The site on this type II toxin-antitoxin RelE/ParE family toxin from Thalassolituus poses a problem of mixed chemistry. Its largely helical surface sets charged side chains beside aromatic and hydrophobic ones, with polar amides along the edge. A binder has to cover the greasy parts without burying polar groups that have no partner.

Target sequence: MNGFRVSNAAMNDLRGVAACTERTWGGQQRRDYLRRIDETFHFLANNPSLGSHCDYIAADLRKYPCGSHVIYYELDATGIFVVRVLHREMDVSAEIG

Starting nanobody: QVQLVESGGGLVQAGGSLRLSCAASGRPISNYIMAWFRQAPGKEREFVAAVLRTGYTHYADSVKGRFTISRDNAKNTVFLQMNSLKPEDTAVYYCAALDISRVGGGAGDNYYWGQGTQVTVSS

The predicted pose of the binder on its target:
């Protein structure tokens, strides 16, 4: 397991992260932050058990913090499947549930 | 391709500090996510800390706030500063380089590993 897939919902989350970061910090900071998130996806794909279980939301869902956001993912045959990338202050039950 | 040699391990009393070093050769560490893992006798190898190529760091909960990973790409060296050491930190510590350009294999198969350095924390 050493790859990752990104859900349509997580892709939309990332577009929001990009827009917000660019508005607040500019284009270079947007590129740097998205690069960090992408690199964290690769890291998790090679270390999938590092995320904490989120059984209270869904079986086999895991979470891992990255900057101001939390990456929600599941394990699959090819590595990880990124379900959502939500700001750490968001109500996860409302966003996923 | 990349070769990793750890140093700086030893015996230390609880509450003490150690600084581990990992000297890399063969390839620049700037191409890798660098990490430390540890393995106590009879236990599985566990993640300790990582520093991404972007500089962002990750820590296991058990060491957060006590350990600091850093990298010096110019010297091709990775460090682990370990403070407030506890007996449960006793383990062989391994430096690892993750090549994220590789595809296939299981978790951990994309790592290059050092030989390890023993850290022993006495009560």
């Amino acid at each position: 397991m050493n790859g990752f897939r990104v859900s349509n919902a997580a892709m939309n989350d990332l577009r929001g992260v990009a827009a917000c970061t660019e508005r607040t910090w500019g284009g270079q900071q947007r590129r740097d932050y998205l690069r960090r998130i992408d690199e964290t996806f690769h890291f998790l794909a090679n270390n999938p058990s590092l995320g904490s279980h989120c059984d209270y939301i869904a079986a086999d869902l895991r979470k891992y913090p990255c900057g101001s956001h939390v990456i929600y993912y599941e394990l699959d045959a090819t590595g990880i499947f990124v379900v959502r990338v939500l700001h750490r202050e968001m109500d996860v039950s409302a966003e996923i549930g | 391709q990349v070769q990793l040699v750890e140093s700086g391990g030893g015996l230390v009393q609880a509450g003490g500090s150690l600084r581990l070093s990992c000297a890399a050769s063969g390839r620049p560490i700037s191409n890798y996510i660098m990490a430390w893992f540890r393995q106590a006798p009879g236990k599985e190898r566990e993640f300790v800390a990582a520093v991404l190529r972007t500089g962002y760091t990750h820590y296991a909960d058990s060491v957060k706030g006590r350990f600091t990973i850093s990298r010096d790409n110019a010297k091709n060296t990775v460090f682990l500063q370990m403070n407030s050491l506890k007996p449960e930190d006793t383990a062989v510590y391994y430096c690892a380089a993750l090549d994220i350009s590789r595809v296939g294999g299981g978790a951990g198969d994309n790592y290059y590993w050092g030989q390890g350095t023993q850290v022993t924390v006495s009560s």

All structures and binding effects described here are computed rather than measured. Residues are numbered sequentially along each chain, not by an antibody scheme. Substituted residues always belong to the nanobody, and the residues they contact belong to the target. Each design is built on, and compared with, the current lead, which is initially the starting nanobody.

The first design combines His58Val in CDR2 with Leu98Phe and Ile100Thr in CDR3. His58 packs on target Phe43 and Tyr64 and hydrogen-bonds to the latter, Leu98 rests on Phe43 and Asn46, and Ile100 meets His42. The variant is predicted to bind far worse, and no reliable pose emerges. Valine cannot make histidine's hydrogen bond, which may contribute, but the substitutions cannot be judged separately.

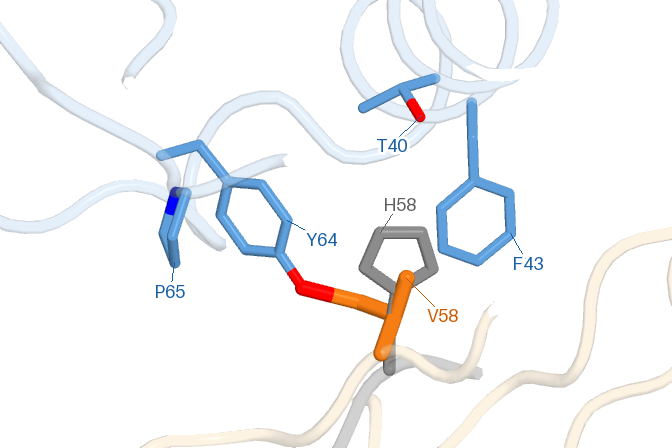
His58Val near target Thr40, Phe43 and Tyr64, with the old side chain gray, the new one orange and target residues blue. Only one of the repeated predictions is pictured each time, with dashes for its possible hydrogen bonds; some don't hold up in repeat predictions, and the text doesn't count them.

Arg53Met and Thr54Val in CDR2 come next, with Ile100Tyr. Arg53 forms a salt bridge to target Glu39, Thr54 hydrogen-bonds to Glu39 and packs on Arg35, and Ile100 lies against His42. These substitutions are expected to enhance affinity, and the design becomes the current lead. Met53 and Val54 give up the polar side-chain links but keep their backbone hydrogen bonds to Glu39. Both pack on that residue, Val54 also covers Arg35 and Arg36, and Tyr100 stays on His42. Packing on the carbon stems of charged residues may be worth more here than pairing with their solvated tips.

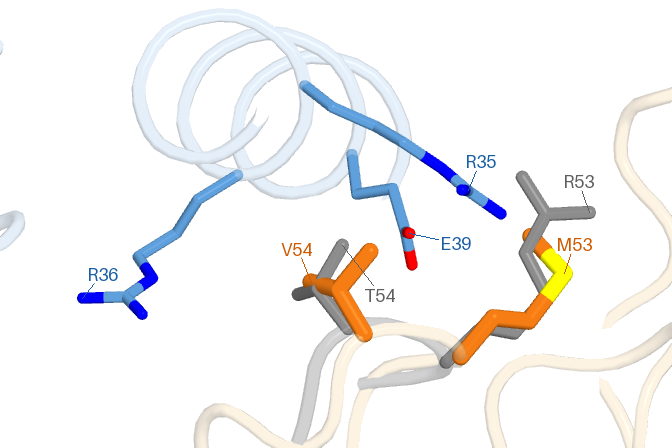
Thr54Val and Arg53Met beside target Arg35, Arg36 and Glu39.

Tyr100Phe removes the hydroxyl from the ring on target His42, while Ala107Asp adds a charge at a CDR3 position that grazes Asn2. A large reduction in affinity is expected. With no dependable model of the complex, the lost hydroxyl and the added carboxylate remain equally open explanations.

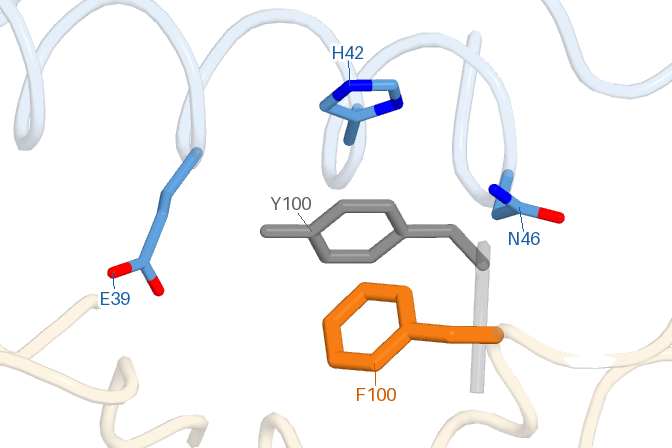
Tyr100Phe laid onto the earlier design's pose, near target Glu39, His42 and Asn46.

Met53Arg and Tyr100Ile restore the starting residues at positions facing target Glu39 and His42. They are joined by Tyr111Phe, at a CDR3 tyrosine that hydrogen-bonds to Asn47. This design is predicted to bind worse. The salt bridge returns, Ile100 packs on Glu39 and His42, and Phe111 trades the hydrogen bond for packing on Phe43 and Asn46. Nanobody Phe37 gains contact with Asn47 and Leu98 with Phe43, but Val54 loses its backbone bond to Glu39 and His58 leaves Phe43. The salt bridge apparently cannot offset the other changes.

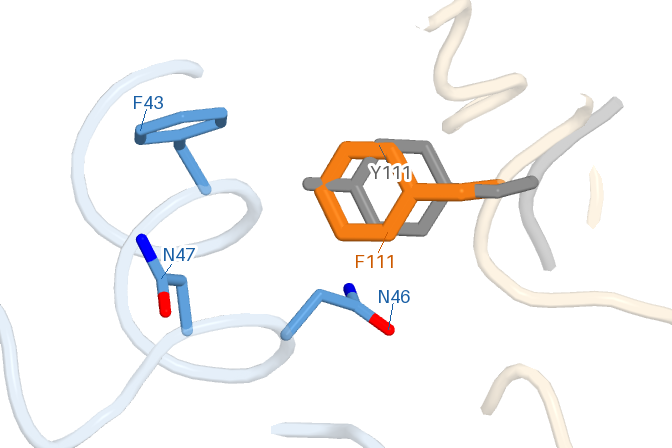
Tyr111Phe among target Phe43, Asn46 and Asn47.

Val54Gln replaces the valine lying across target Arg35, Arg36 and Glu39, and Gly108Leu enlarges a CDR3 residue that only brushes Asn2. Predicted affinity is essentially unchanged, so the current lead stays. Gln54 packs on both arginines and hydrogen-bonds to Arg35 and Glu39, while Leu108 finds no lasting contact. The amide's bonds may roughly repay the loss of valine's packing and backbone bond at Glu39.

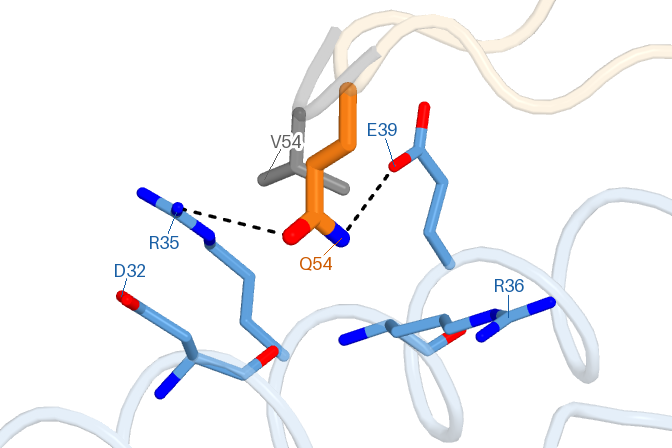
Val54Gln beside target Asp32, Arg35, Arg36 and Glu39.

Leu52Tyr puts a ring where a CDR2 leucine packs on target Glu39, and Gly106Glu charges a CDR3 position in light contact with Met1 and Asn2. The pair is expected to reduce affinity sharply, and its placement on the target is uncertain. Tyrosine could crowd the helix, or the loop could need glycine's flexibility.

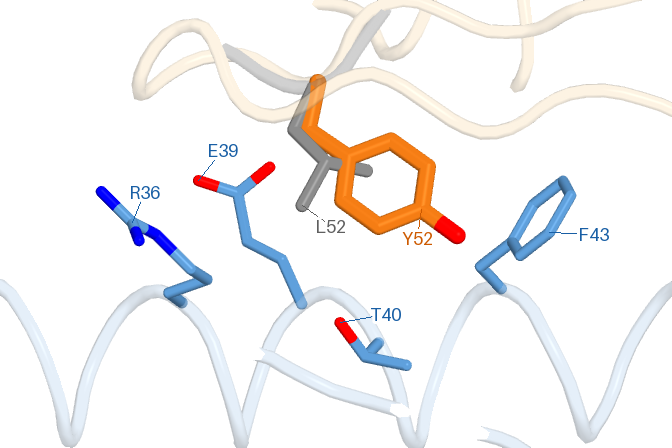
Leu52Tyr laid onto the earlier design's pose, near target Arg36, Glu39, Thr40 and Phe43.

Ile33Val shortens a CDR1 side chain resting on target Phe43. Alongside it, Gly105Gln and Gly106Ala add side chains to glycines that skim the target's N-terminus. Much worse binding is predicted, without a trustworthy pose. Thinner cover over Phe43 and a stiffer CDR3 are both plausible causes.

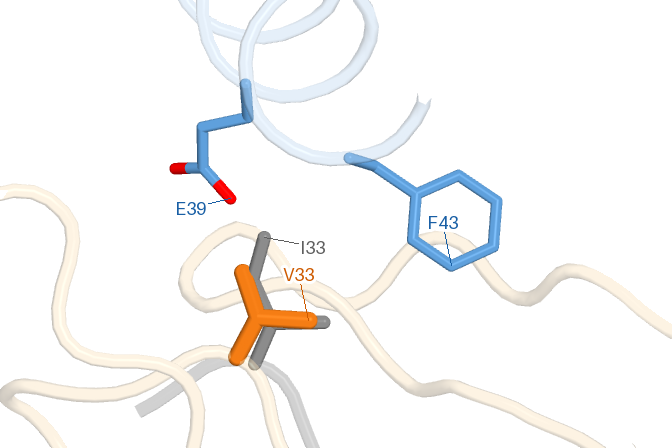
Ile33Val next to target Glu39 and Phe43.

Asn31Ser alters a CDR1 residue with no persistent target contact. It comes with Val54Thr, at the valine on Arg35, Arg36 and Glu39, and Tyr100Ile, at the ring on His42. The combination is expected to reduce affinity. Ser31 stays clear of the target, Ile100 still meets His42, and Thr54 regains a side-chain hydrogen bond to Glu39 but packs only on Arg35. This suggests that Val54, Tyr100 or both contribute to the current lead's advantage.

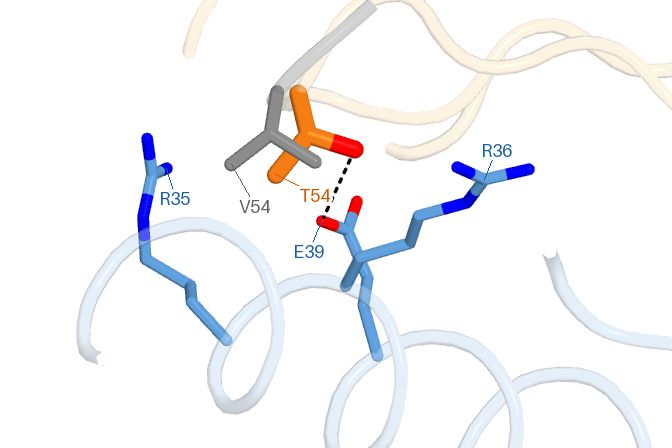
Val54Thr beside target Arg35, Arg36 and Glu39.

Val54Leu enlarges that same valine, Tyr56His changes a CDR2 ring packed on target Arg36, and Asn110Leu replaces a CDR3 amide hydrogen-bonded to Asn46. The design is predicted to bind far worse and has no well-defined position on the target. Leucine cannot reproduce the bond to Asn46, though the CDR2 changes could matter as much.

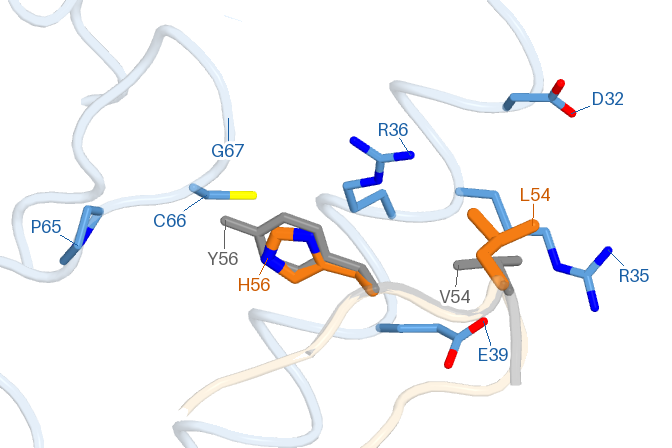
Val54Leu and Tyr56His laid onto the earlier design's pose, near target Arg35, Arg36, Glu39 and Pro65.

Tyr56His is also tried with Leu52Pro and Tyr100Asn, so the substituted residues are those packing on target Arg36, Glu39 and His42. Expected affinity falls steeply, and the model cannot settle on a complex. Proline may distort the CDR2 backbone, and asparagine offers His42 much less surface than tyrosine does.

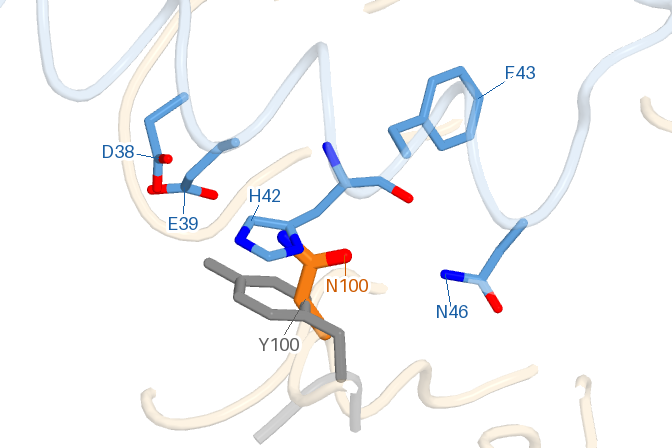
Tyr100Asn laid onto the earlier design's pose, near target Glu39, His42, Phe43 and Asn46.

Ile33Phe and Leu52Phe introduce rings in place of the aliphatic side chains on target Phe43 and Glu39. Together they are expected to reduce affinity greatly. No credible pose is available, but the rings may simply be too bulky for the space against the helix.

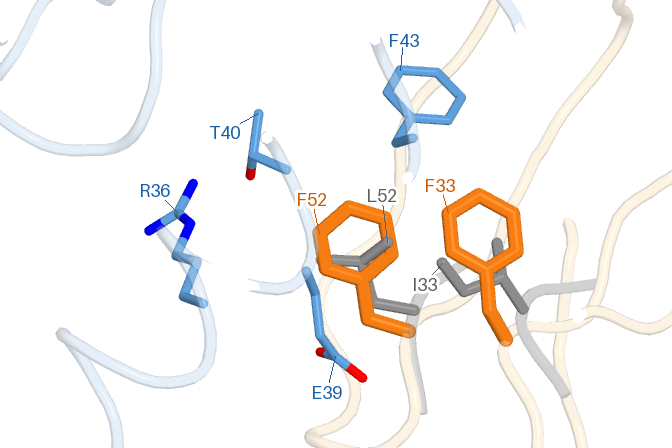
Leu52Phe and Ile33Phe near target Arg36, Glu39, Thr40 and Phe43.

Leu98Phe, at the leucine that packs on target Asn46 in the current lead, is paired with Gly106His, at the glycine near Met1 and Asn2. The prediction is for much worse binding, with the docking unresolved. Each position has now been enlarged in other unfavorable designs, so either may be short of room.

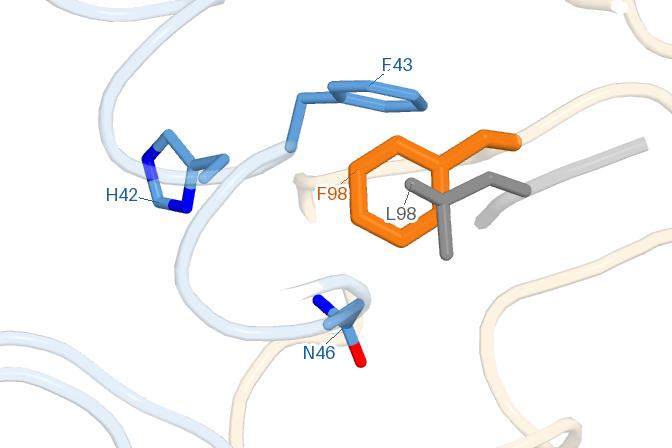
Leu98Phe near target His42, Phe43 and Asn46.

Met53Asn, Val54Gln and Tyr56Asn place amides across the CDR2 residues that pack on target Arg35, Arg36 and Glu39. This variant is predicted to bind far worse, and its contacts cannot be read with confidence. Gln54 was tolerated earlier, which points toward the asparagines or the combined loss of nonpolar surface.

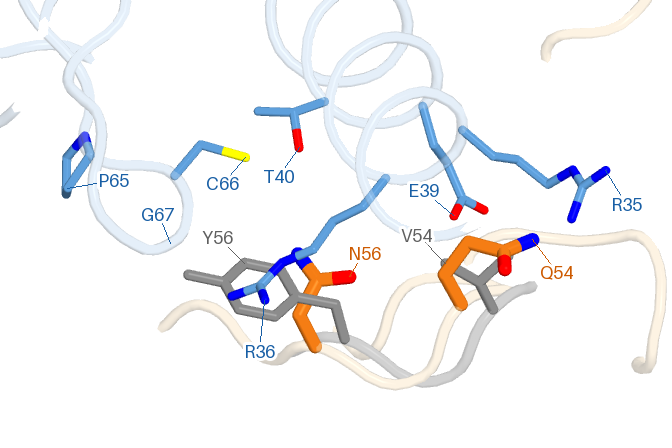
Val54Gln and Tyr56Asn near target Arg35, Arg36, Glu39 and Thr40.

Met53Arg and Val54Thr return the pair on target Glu39 to its starting form, while Tyr100Pro removes the ring on His42. A reduction in affinity is expected, and the pose is unreliable. Since isoleucine is all that distinguishes the starting nanobody from this design, proline at position 100 probably unsettles the fit by constraining CDR3 or leaving His42 uncovered.

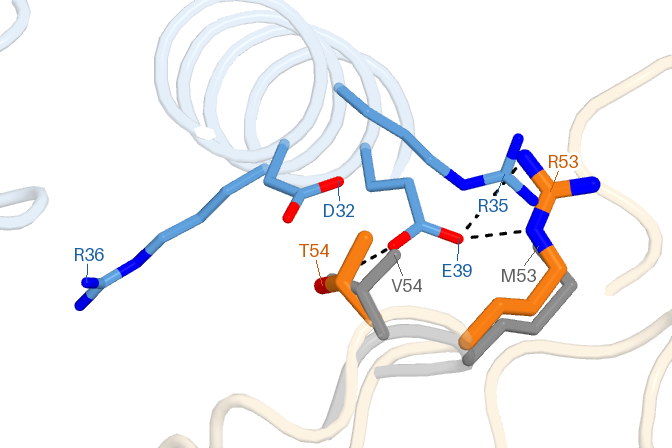
Val54Thr and Met53Arg beside target Asp32, Arg35, Arg36 and Glu39.

Leu98Ala, Tyr100Phe and Tyr111Met alter the CDR3 residues that meet target Asn46, His42 and Asn47, respectively. They are expected to reduce affinity severely, and no convincing complex results. Losing leucine's bulk along with both tyrosine hydroxyls may leave this polar edge poorly matched.

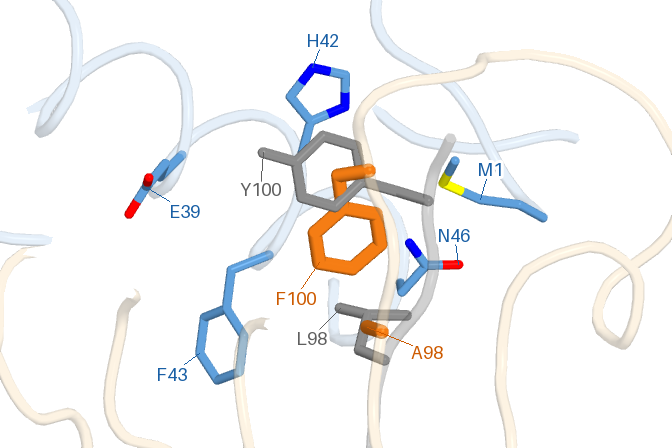
Tyr100Phe and Leu98Ala near target Glu39, His42, Phe43 and Asn46.

Tyr56Gly deletes the ring packed on target Arg36, and Gly108Leu again enlarges the glycine near Asn2. This design is predicted to bind better and becomes the current lead. Gly56 only grazes Arg36, and Leu108 lightly touches Asn46 and Asn47. The gains lie nearby: nanobody Leu52 now packs on Arg36, and His58 packs on and hydrogen-bonds to Thr40. Removing the side chain may let CDR2 settle closer, in a way that histidine or asparagine might not. Leu108 brought no evident gain earlier, so Gly56 is the likelier contributor, though it is not tested alone.

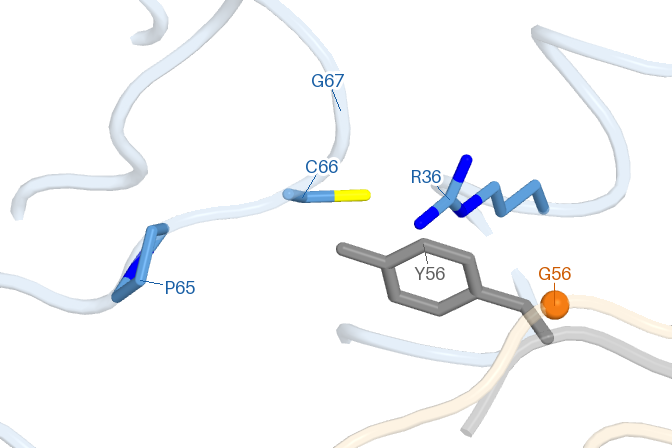
Tyr56Gly near target Arg36, Pro65, Cys66 and Gly67.

Asn31Ser, away from the target, is combined with Val103Gln and Gly105Ser in CDR3, where the valine brushes target Met1 and the glycine brushes Met1 and Asn2. The substitutions are expected to enhance affinity, and all are carried into the current lead. Their own contacts hardly change, but neighboring Gly104 gains a backbone hydrogen bond to Asn2. A small adjustment of the loop could be responsible, though the contacts do not show which substitution matters.

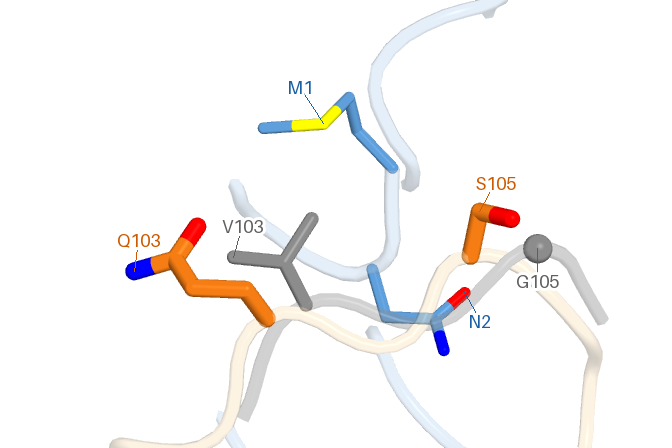
Gly105Ser and Val103Gln near target Met1 and Asn2.

Val54Thr and Tyr100Ile revert the valine on target Arg35, Arg36 and Glu39 and the tyrosine on His42. With them comes Ala107Pro, at a residue just touching Asn2 and Asn46. Predicted binding is far worse, with no secure pose. The same reversions featured in a milder decline earlier, and proline may add strain to CDR3.

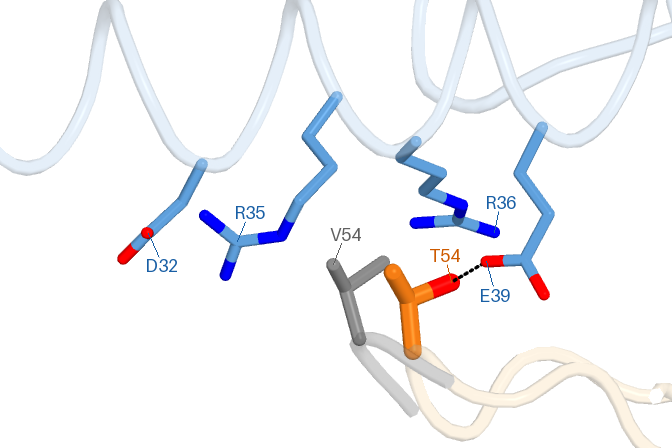
Val54Thr beside target Asp32, Arg35, Arg36 and Glu39.

Met53Tyr, Leu98Thr and Tyr100Ser replace residues packing on target Glu39, Asn46 and His42. This set is expected to reduce affinity by a wide margin. The binding mode is undetermined, but the smaller polar residues probably leave Asn46 and His42 less well covered.

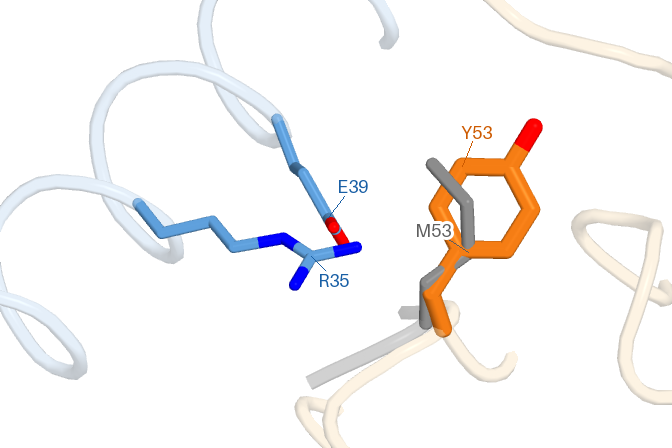
Met53Tyr next to target Arg35 and Glu39.

The best design overall carries Asn31Ser, Arg53Met, Thr54Val, Tyr56Gly, Ile100Tyr, Val103Gln, Gly105Ser and Gly108Leu. It is predicted to bind far better than the starting nanobody, with moderate confidence in the modelled interface.

Final nanobody: QVQLVESGGGLVQAGGSLRLSCAASGRPISSYIMAWFRQAPGKEREFVAAVLMVGGTHYADSVKGRFTISRDNAKNTVFLQMNSLKPEDTAVYYCAALDYSRQGSGALDNYYWGQGTQVTVSS

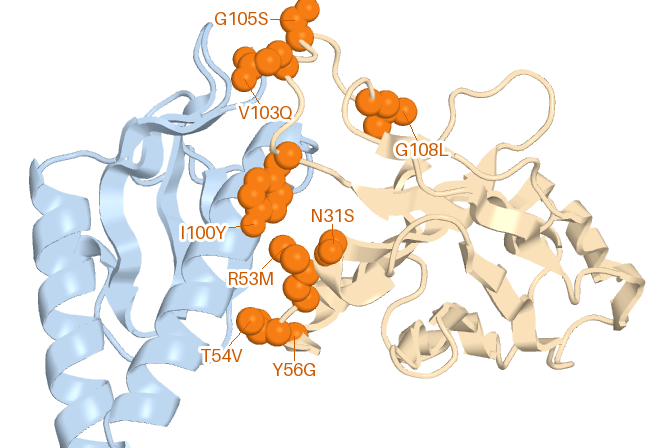
The whole final complex, with the target pale blue, the nanobody pale orange and side chains that differ from the start as orange spheres.

The predictions favor nonpolar packing along target Arg35, Arg36 and Glu39, supplied by nanobody Ile33, Leu52, Met53 and Val54, with the backbone at positions 53 and 54 hydrogen-bonding to Glu39. The salt bridge appears dispensable, glutamine is tolerated at position 54, and glycine is preferred at 56. Target Phe43 is covered by nanobody Phe47 and Ala50, neither of which is varied, and by His58, which also hydrogen-bonds to target Thr40 and Tyr64.

In CDR3, the predictions favor tyrosine at position 100 against target His42, leucine at 98 against Asn46, and hydrogen-bonding side chains at 110 and 111 for Asn46 and Asn47. Glycines at 104 and 106 offer their backbones to target Asn2. They argue against aromatic rings at nanobody positions 33, 52 and 98, any side chain at 106, acidic residues at the CDR3 tip and prolines in the contacting loops. Because every design carries several substitutions, these preferences are firmer as a pattern than at any single position.